The starting design was a 71-residue minibinder, modelled against a glycosyltransferase family 2 protein from Citrobacter. It laid its first strand alongside a strand of the target and rested its first helix next to that pairing.

Target sequence: MDTPFLLSVIIPCYNCQDYIYECLQSVSSQIDDSVEIIVINDGSTDNSLKEIELFISENKNKSIKLITQTNQGVSAARNTGIDVCSGKYLAFLDGDDLWDSTFWEKINPTLVMLPTY

Starting binder: RKKSFPFNFFIFPLDPEQAEEKKEMIKEVLEFLEEKIEEEELSPEEILELAKEFIKENNMSDLPIFFFAEQ

A model of the two together, with the target as the first chain:
């Protein structure tokens, strides 16, 4: 029947205090309960972690996982996200970037057309 | 050019029955592409072609990649 999630969005974050809240908002505002967000805080030394935690506290109705690790670079951060994701599909979004406002609208039909099992 | 990395446009299928195998393939593809992007400036289309070539060369034909350009 249903899998837990259709899409996992992996968001690596390193020193993105000025961007990460808006990044998360650009995803959260478009998605439904079929999407999980996985944020990897790659050892940020600025207020990135605080911004992520604030977003999560204000968006408890969304499935958001936060993993903090020592700084190892964006490839390692993405790999951490890959290891913990459970969606049928996997997407990446850097923490200082935004989904275009029609991004989910464009990809959702493609993902739904594929058989669940 | 604030995001010189095109992974924001790629969607990878994880198929629940083969999720762990697909995860490892994705890691290999991303690692390869990260190396190439560090060596030279590549267009999103060039990066997609490199990914397809890497997949073919490493017998990962079961890993389709969906690419969605922002423009």
């Amino acid at each position: 029947m249903d899998t837990p999630f259709l899409l996992s969005v992996i968001i690596p974050c390193y020193n993105c205090q000025d961007y990460i809240y808006e990044c998360l908002q650009s995803v959260s505002s478009q998605i439904d309960d079929s999407v999980e967000i996985i944020v990897i805080n790659d050892g940020s030394t600025d207020n990135s972690l605080k911004e992520i935690e604030l977003f999560i506290s204000e968006n408890k109705n969304k499935s958001i996982k936060l993993i903090t690790q020592t700084n190892q670079g964006v490839s390692a951060a993405r790999n951490t996200g890959i290891d913990v994701c459970s969606g049928k599909y996997l997407a990446f979004l850097d923490g200082d970037d935004l989904w275009d406002s029609t991004f989910w609208e464009k990809i959702n039909p493609t993902l739904v057309m594929l058989p669940t099992y | 050019r604030k995001k010189s990395f095109p992974f924001n446009f790629f969607i990878f299928p994880l198929d629940p029955e083969q999720a762990e195998e697909k995860k490892e393939m994705i890691k290999e593809v991303l690692e390869f592409l990260e190396e190439k992007i560090e060596e030279e400036e590549l267009s999103p289309e060039e990066i997609l072609e490199l990914a397809k070539e890497f997949i073919k060369e490493n017998n990962m034909s079961d890993l389709p990649i969906f690419f969605f350009a922002e423009q």

Binder F12 and L14 made backbone hydrogen bonds with target L90 and K88, and binder I11 lay against target Y89 and A91. From the binder's helix, I26 and L30 covered target F92, while K27 formed a salt bridge with target D83. These structures were all computed, and every verdict on binding is a prediction drawn from them, not a measurement. Each variant was compared with the parent sequence, meaning the best design up to that point.

The first variant combined the swaps K23F and F68M. Binder K23, in the first helix, had hydrogen-bonded to the backbone of target I82, D83 and C85, while the loop residue F68 had leaned on target I107. The calculation strongly disfavored the pair, and the binder could not be placed reliably. Phenylalanine cannot donate lysine's hydrogen bonds, but either swap could have been responsible.

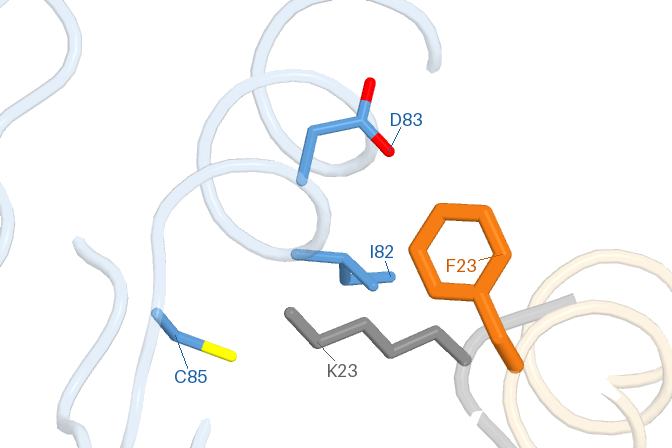
K23F is shown with target I82, D83 and C85, with the old side chain gray, the new one orange and the target's residues blue. These views use one predicted model apiece and draw its polar contacts as dashes; the text follows the consensus of the predictions, so the two can differ.

F5E replaced a binder loop phenylalanine that had rested on target R78. The calculation had no real preference. The glutamate sat near the like charge of target D94, which suggested that neither the ring nor the charge here mattered much.

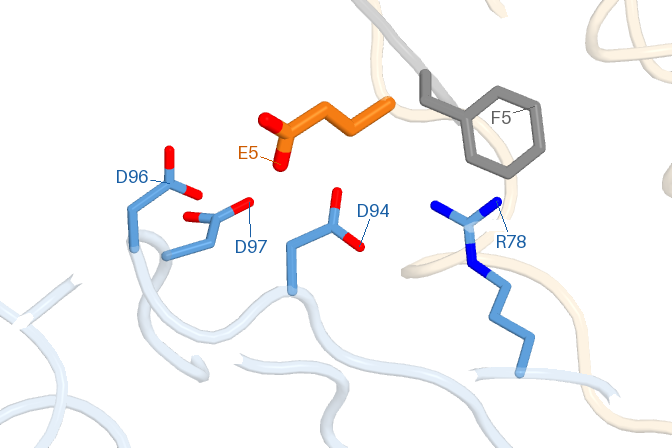
F5E is shown with target R78, D94, D96 and D97.

F7Y and E17P came together, both in binder loops. F7 had touched target R78, and E17 had no lasting contact. Predicted binding stayed about level. Tyrosine kept a ring against R78 and the proline made no steady contact, so the interface had hardly changed.

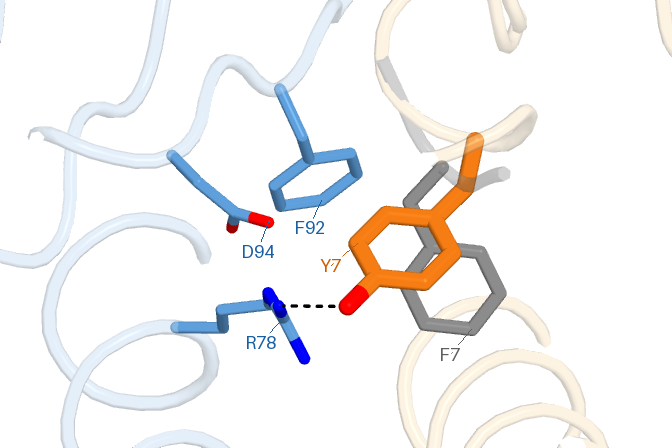
F7Y is shown with target R78, F92 and D94.

K23V, on its own, replaced the lysine that reached the backbone of target I82, D83 and C85. This variant was disfavored by the calculation. Valine still touched I82, but the hydrogen bonds were gone. Lysine's long reach and charged tip probably suited the backbone carbonyls at this end of the target helix.

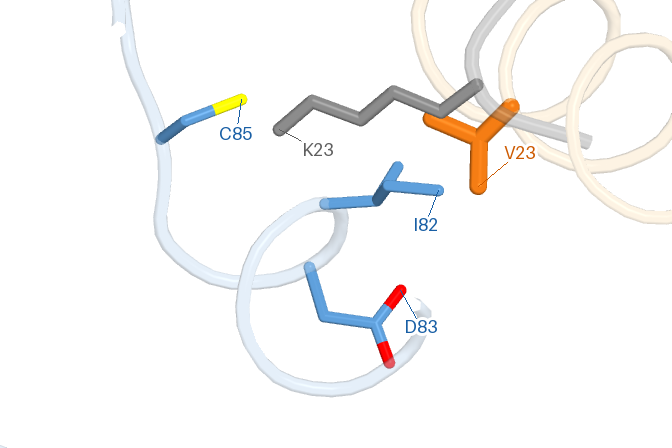
K23V is shown with target I82, D83 and C85.

Next came P13E with P64R. P13, on the binder's first strand, had lain against target Y89, while P64, in a loop, had no steady partner. The calculation favored this variant, and it became the parent sequence. E13 kept the Y89 contact, R64 hydrogen-bonded to the backbone of target P115, and binder F66 now met Y89 too. The added contacts may have helped, though neither swap could be credited alone.

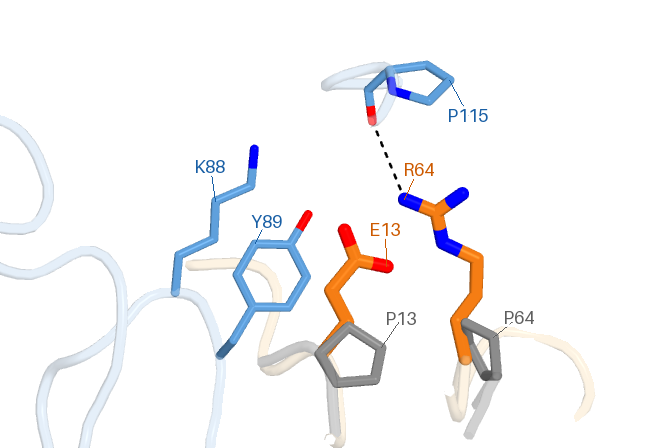
P13E and P64R are shown with target K88, Y89 and P115.

F5D and E34D involved two binder neighbors of target R78. F5 had rested on it, and E34, in the first helix, had made a salt bridge to it and a hydrogen bond to target S75. The pair was neither favored nor disfavored. D34 preserved both interactions. D5 also bridged to R78 but pressed against the acidic target D94, so attraction and repulsion may have cancelled.

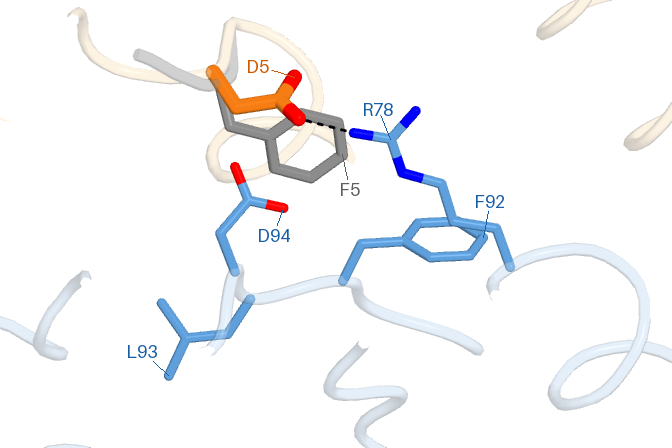
F5D is shown with target R78, F92, L93 and D94.

F5Y added a hydroxyl to the binder ring that sat on target R78. Again the prediction scarcely moved. Tyrosine only brushed R78 and target D94, consistent with a position that contributed little.

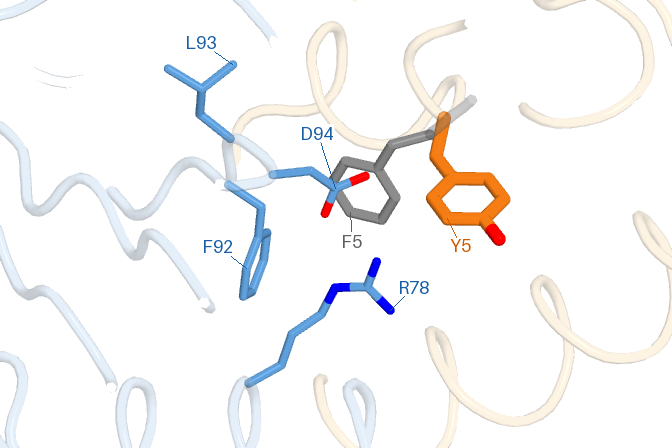
F5Y is shown with target R78, F92, L93 and D94.

Another variant joined F12Y to R64G. Binder F12 had paired with the backbone of target L90 and lain against target F92, and binder R64 had bonded to target P115. The calculation disfavored the result. Y12 retained its predecessor's contacts, whereas G64 lost hold of the target. The missing hydrogen bond or a looser loop might explain this, but so might a hydroxyl in a greasy site.

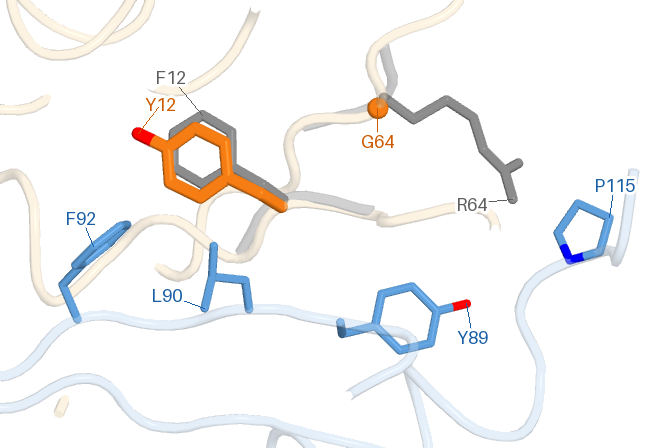
F12Y and R64G are shown with target Y89, L90, F92 and P115.

E24R and E70N each replaced a binder glutamate near a target aspartate, with E24 in the helix close to D83 and E70 in a loop against D100. The calculation was indifferent. R24 found no stable partner, and N70 merely grazed target D100 and K106. Those like charges had apparently cost little.

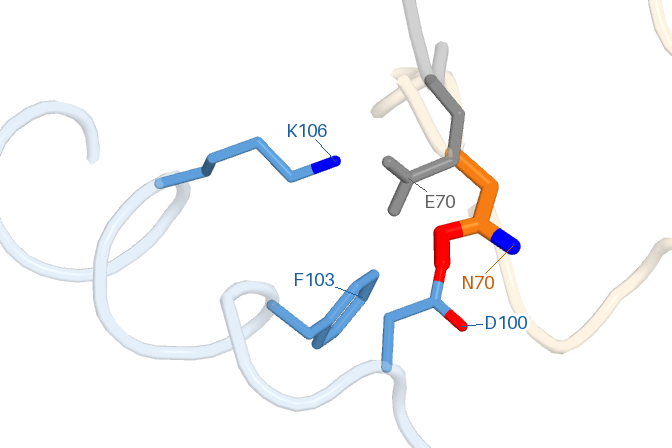
E70N is shown with target D100, F103 and K106.

L30V shortened a binder helix residue that lay on target F92. It came out about even with the parent sequence. Valine still reached the ring, so a smaller hydrophobic side chain seemed sufficient.

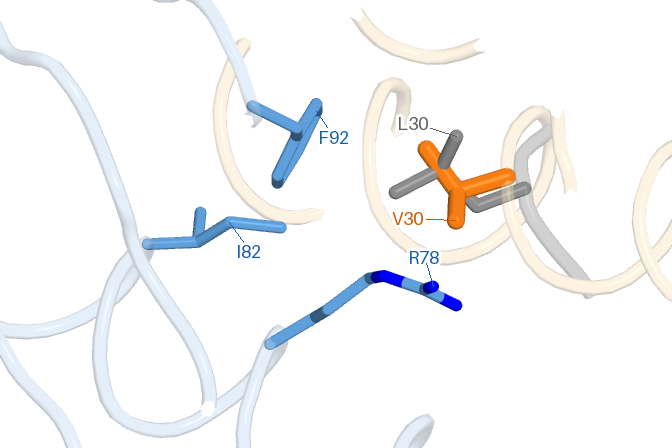
L30V is shown with target R78, I82 and F92.

L14F and D15N altered the loop after the binder's first strand. L14 had bonded to the backbone of target K88 and nestled against target L90, while D15 had skimmed K88. This combination was disfavored. F14 kept both contacts and added target C85, N15 lightly touched target K88 and Y117, and binder I26 came off L90. Crowding by the ring or the loss of a negative charge near K88 were possible causes, but the contacts did not settle it.

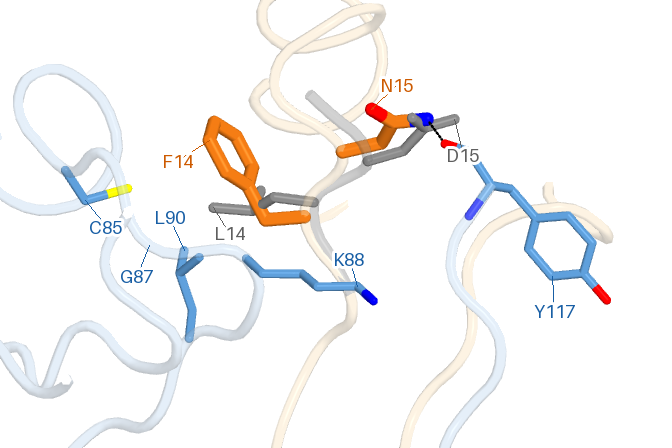
L14F and D15N are shown with target C85, G87, K88, L90 and Y117.

F12W was paired with E70D. Binder F12 had sat on target F92 while pairing with target L90, and binder E70 had touched target D100. No clear preference emerged from the calculation. Tryptophan held the backbone pairing and covered both L90 and F92, while D70 just brushed target K106. Binder I26 lost L90 and binder F66 lost target Y89, so the larger ring may simply have traded some contacts for others.

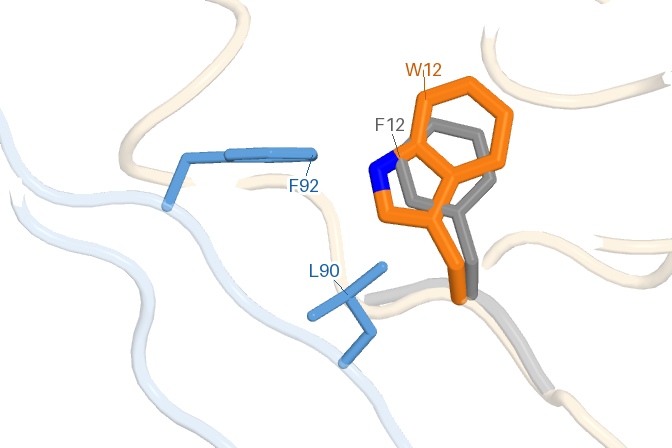
F12W is shown with target L90 and F92.

S4R came with E34I. S4, in the binder's opening loop, had grazed target D94 and D97, and binder E34 had engaged target S75 and R78. Predicted binding was essentially unchanged. R4 made no lasting contact, and I34 only skimmed its former partners. The salt bridge to R78 therefore looked dispensable.

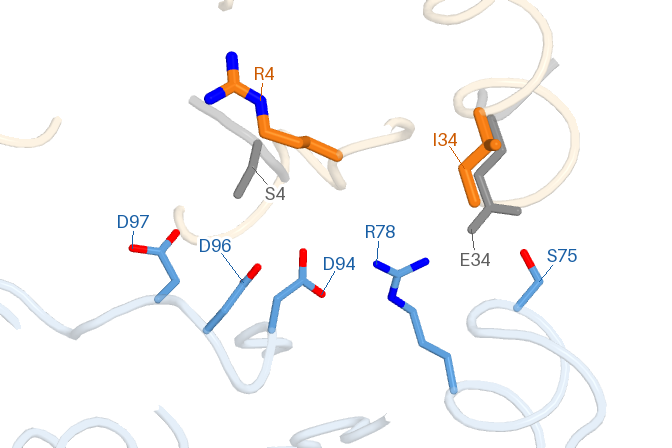
E34I and S4R are shown with target S75, R78, D94, D96 and D97.

F7L and A19R changed a binder loop and the first helix, at positions that had no steady target contact in the parent sequence. The pair was favored by the calculation, and both swaps were carried forward. L7 lightly touched target R78 and F92. R19 lay on target S86 and hydrogen-bonded to the backbone of target C85 and G87, while binder K23 gave up its own bond to C85. Arginine's fit to backbone carbonyls in this loop was a plausible reason, though it was not tested separately.

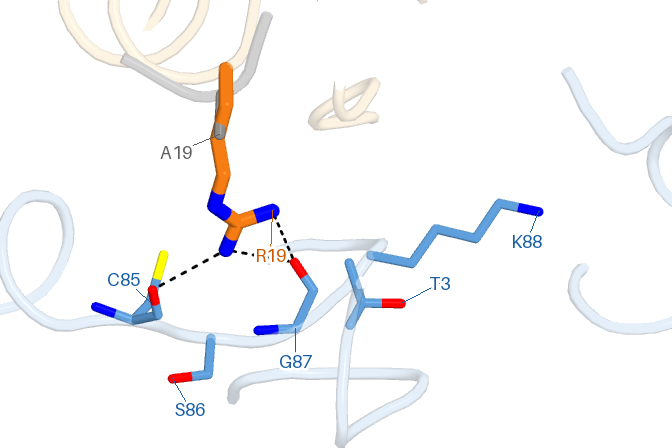
A19R is shown with target T3, C85, S86, G87 and K88.

A69P placed a proline in the binder's last loop, where alanine had no regular contact with the target. The calculation favored it, making this the new parent sequence. The proline only grazed target K106, so contacts did not explain the gain. It may have stiffened the loop beside binder F68.

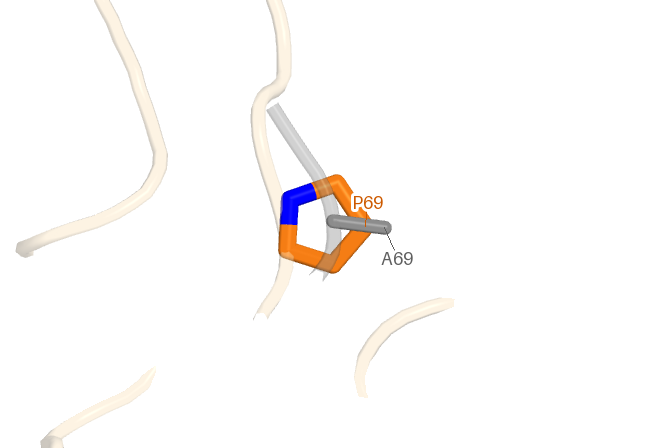
A69P is shown with no target residue close enough to be drawn.

F10N and K23R were then tried together. F10, on the binder's first strand, had brushed target L90 and A91, and binder K23 had bonded to the backbone of target I82 and D83. This variant was heavily disfavored. N10 kept the light contacts, and R23 bonded to I82, D83 and target C85, although binder I26 shifted off target F92. Hydrogen bonds at position 23 were evidently no guarantee. Arginine may have been too bulky, or losing F10 may have unsettled the binder's own fold.

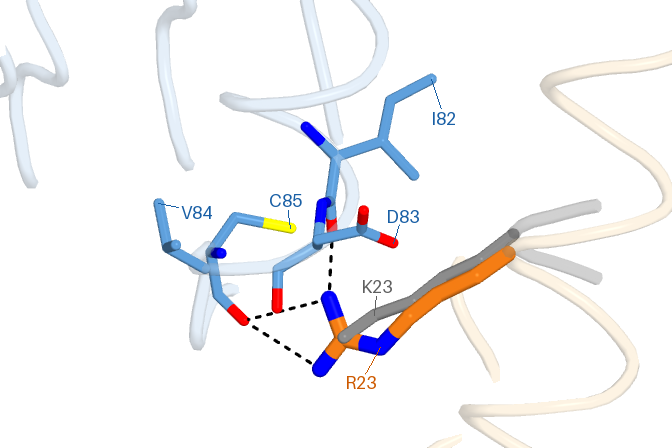
K23R is shown with target I82, D83, V84 and C85.

The best design overall carried F7L, P13E, A19R, P64R and A69P. The calculation favored it over the start by a wide margin and placed it on the target with confidence. In that model, binder E13 also hydrogen-bonded to target Y117, while the bond from binder R64 to target P115 was no longer evident.

Final binder: RKKSFPLNFFIFELDPEQREEKKEMIKEVLEFLEEKIEEEELSPEEILELAKEFIKENNMSDLRIFFFPEQ

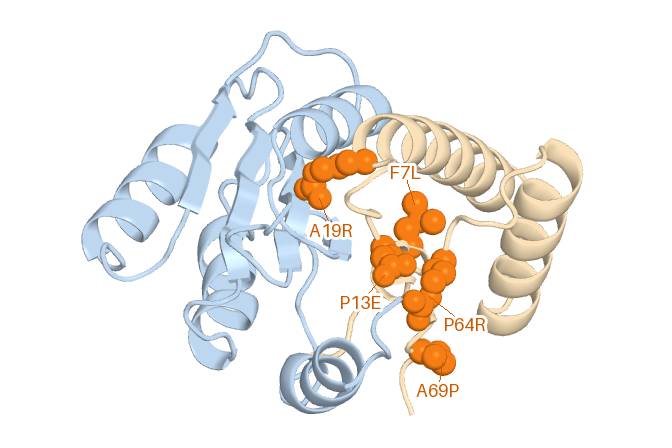
The whole final complex is shown with the target pale blue, the binder pale orange and the side chains that differ from the start as orange spheres.

For this target, the predictions favored a binder that paired its backbone with target K88 and L90 and covered target Y89 through F92 with hydrophobic side chains. Binder I11, F12, L14, I26 and L30 did that job, with room for tryptophan at 12 or valine at 30. Binder F66 and F68 extended the greasy contact to target L114 and I107, while binder N8 and K27 supplied polar links to target D97 and D83, though most of these were never varied.

The predictions also favored long, positively charged hydrogen-bond donors facing the target backbone from I82 to G87, namely lysine at binder position 23 and, less certainly, arginine at 19. Proline was preferred at 69, and E13 and R64 were favored as a pair. Changes at binder positions 4, 5, 24, 34 and 70 made little predicted difference, even those that made or broke salt bridges. The clearest thing to avoid was replacing binder K23, since every variant that did so was disfavored, though only valine was tried alone. The calculation also argued against F12Y with R64G, L14F with D15N, and F10N in the company of K23R.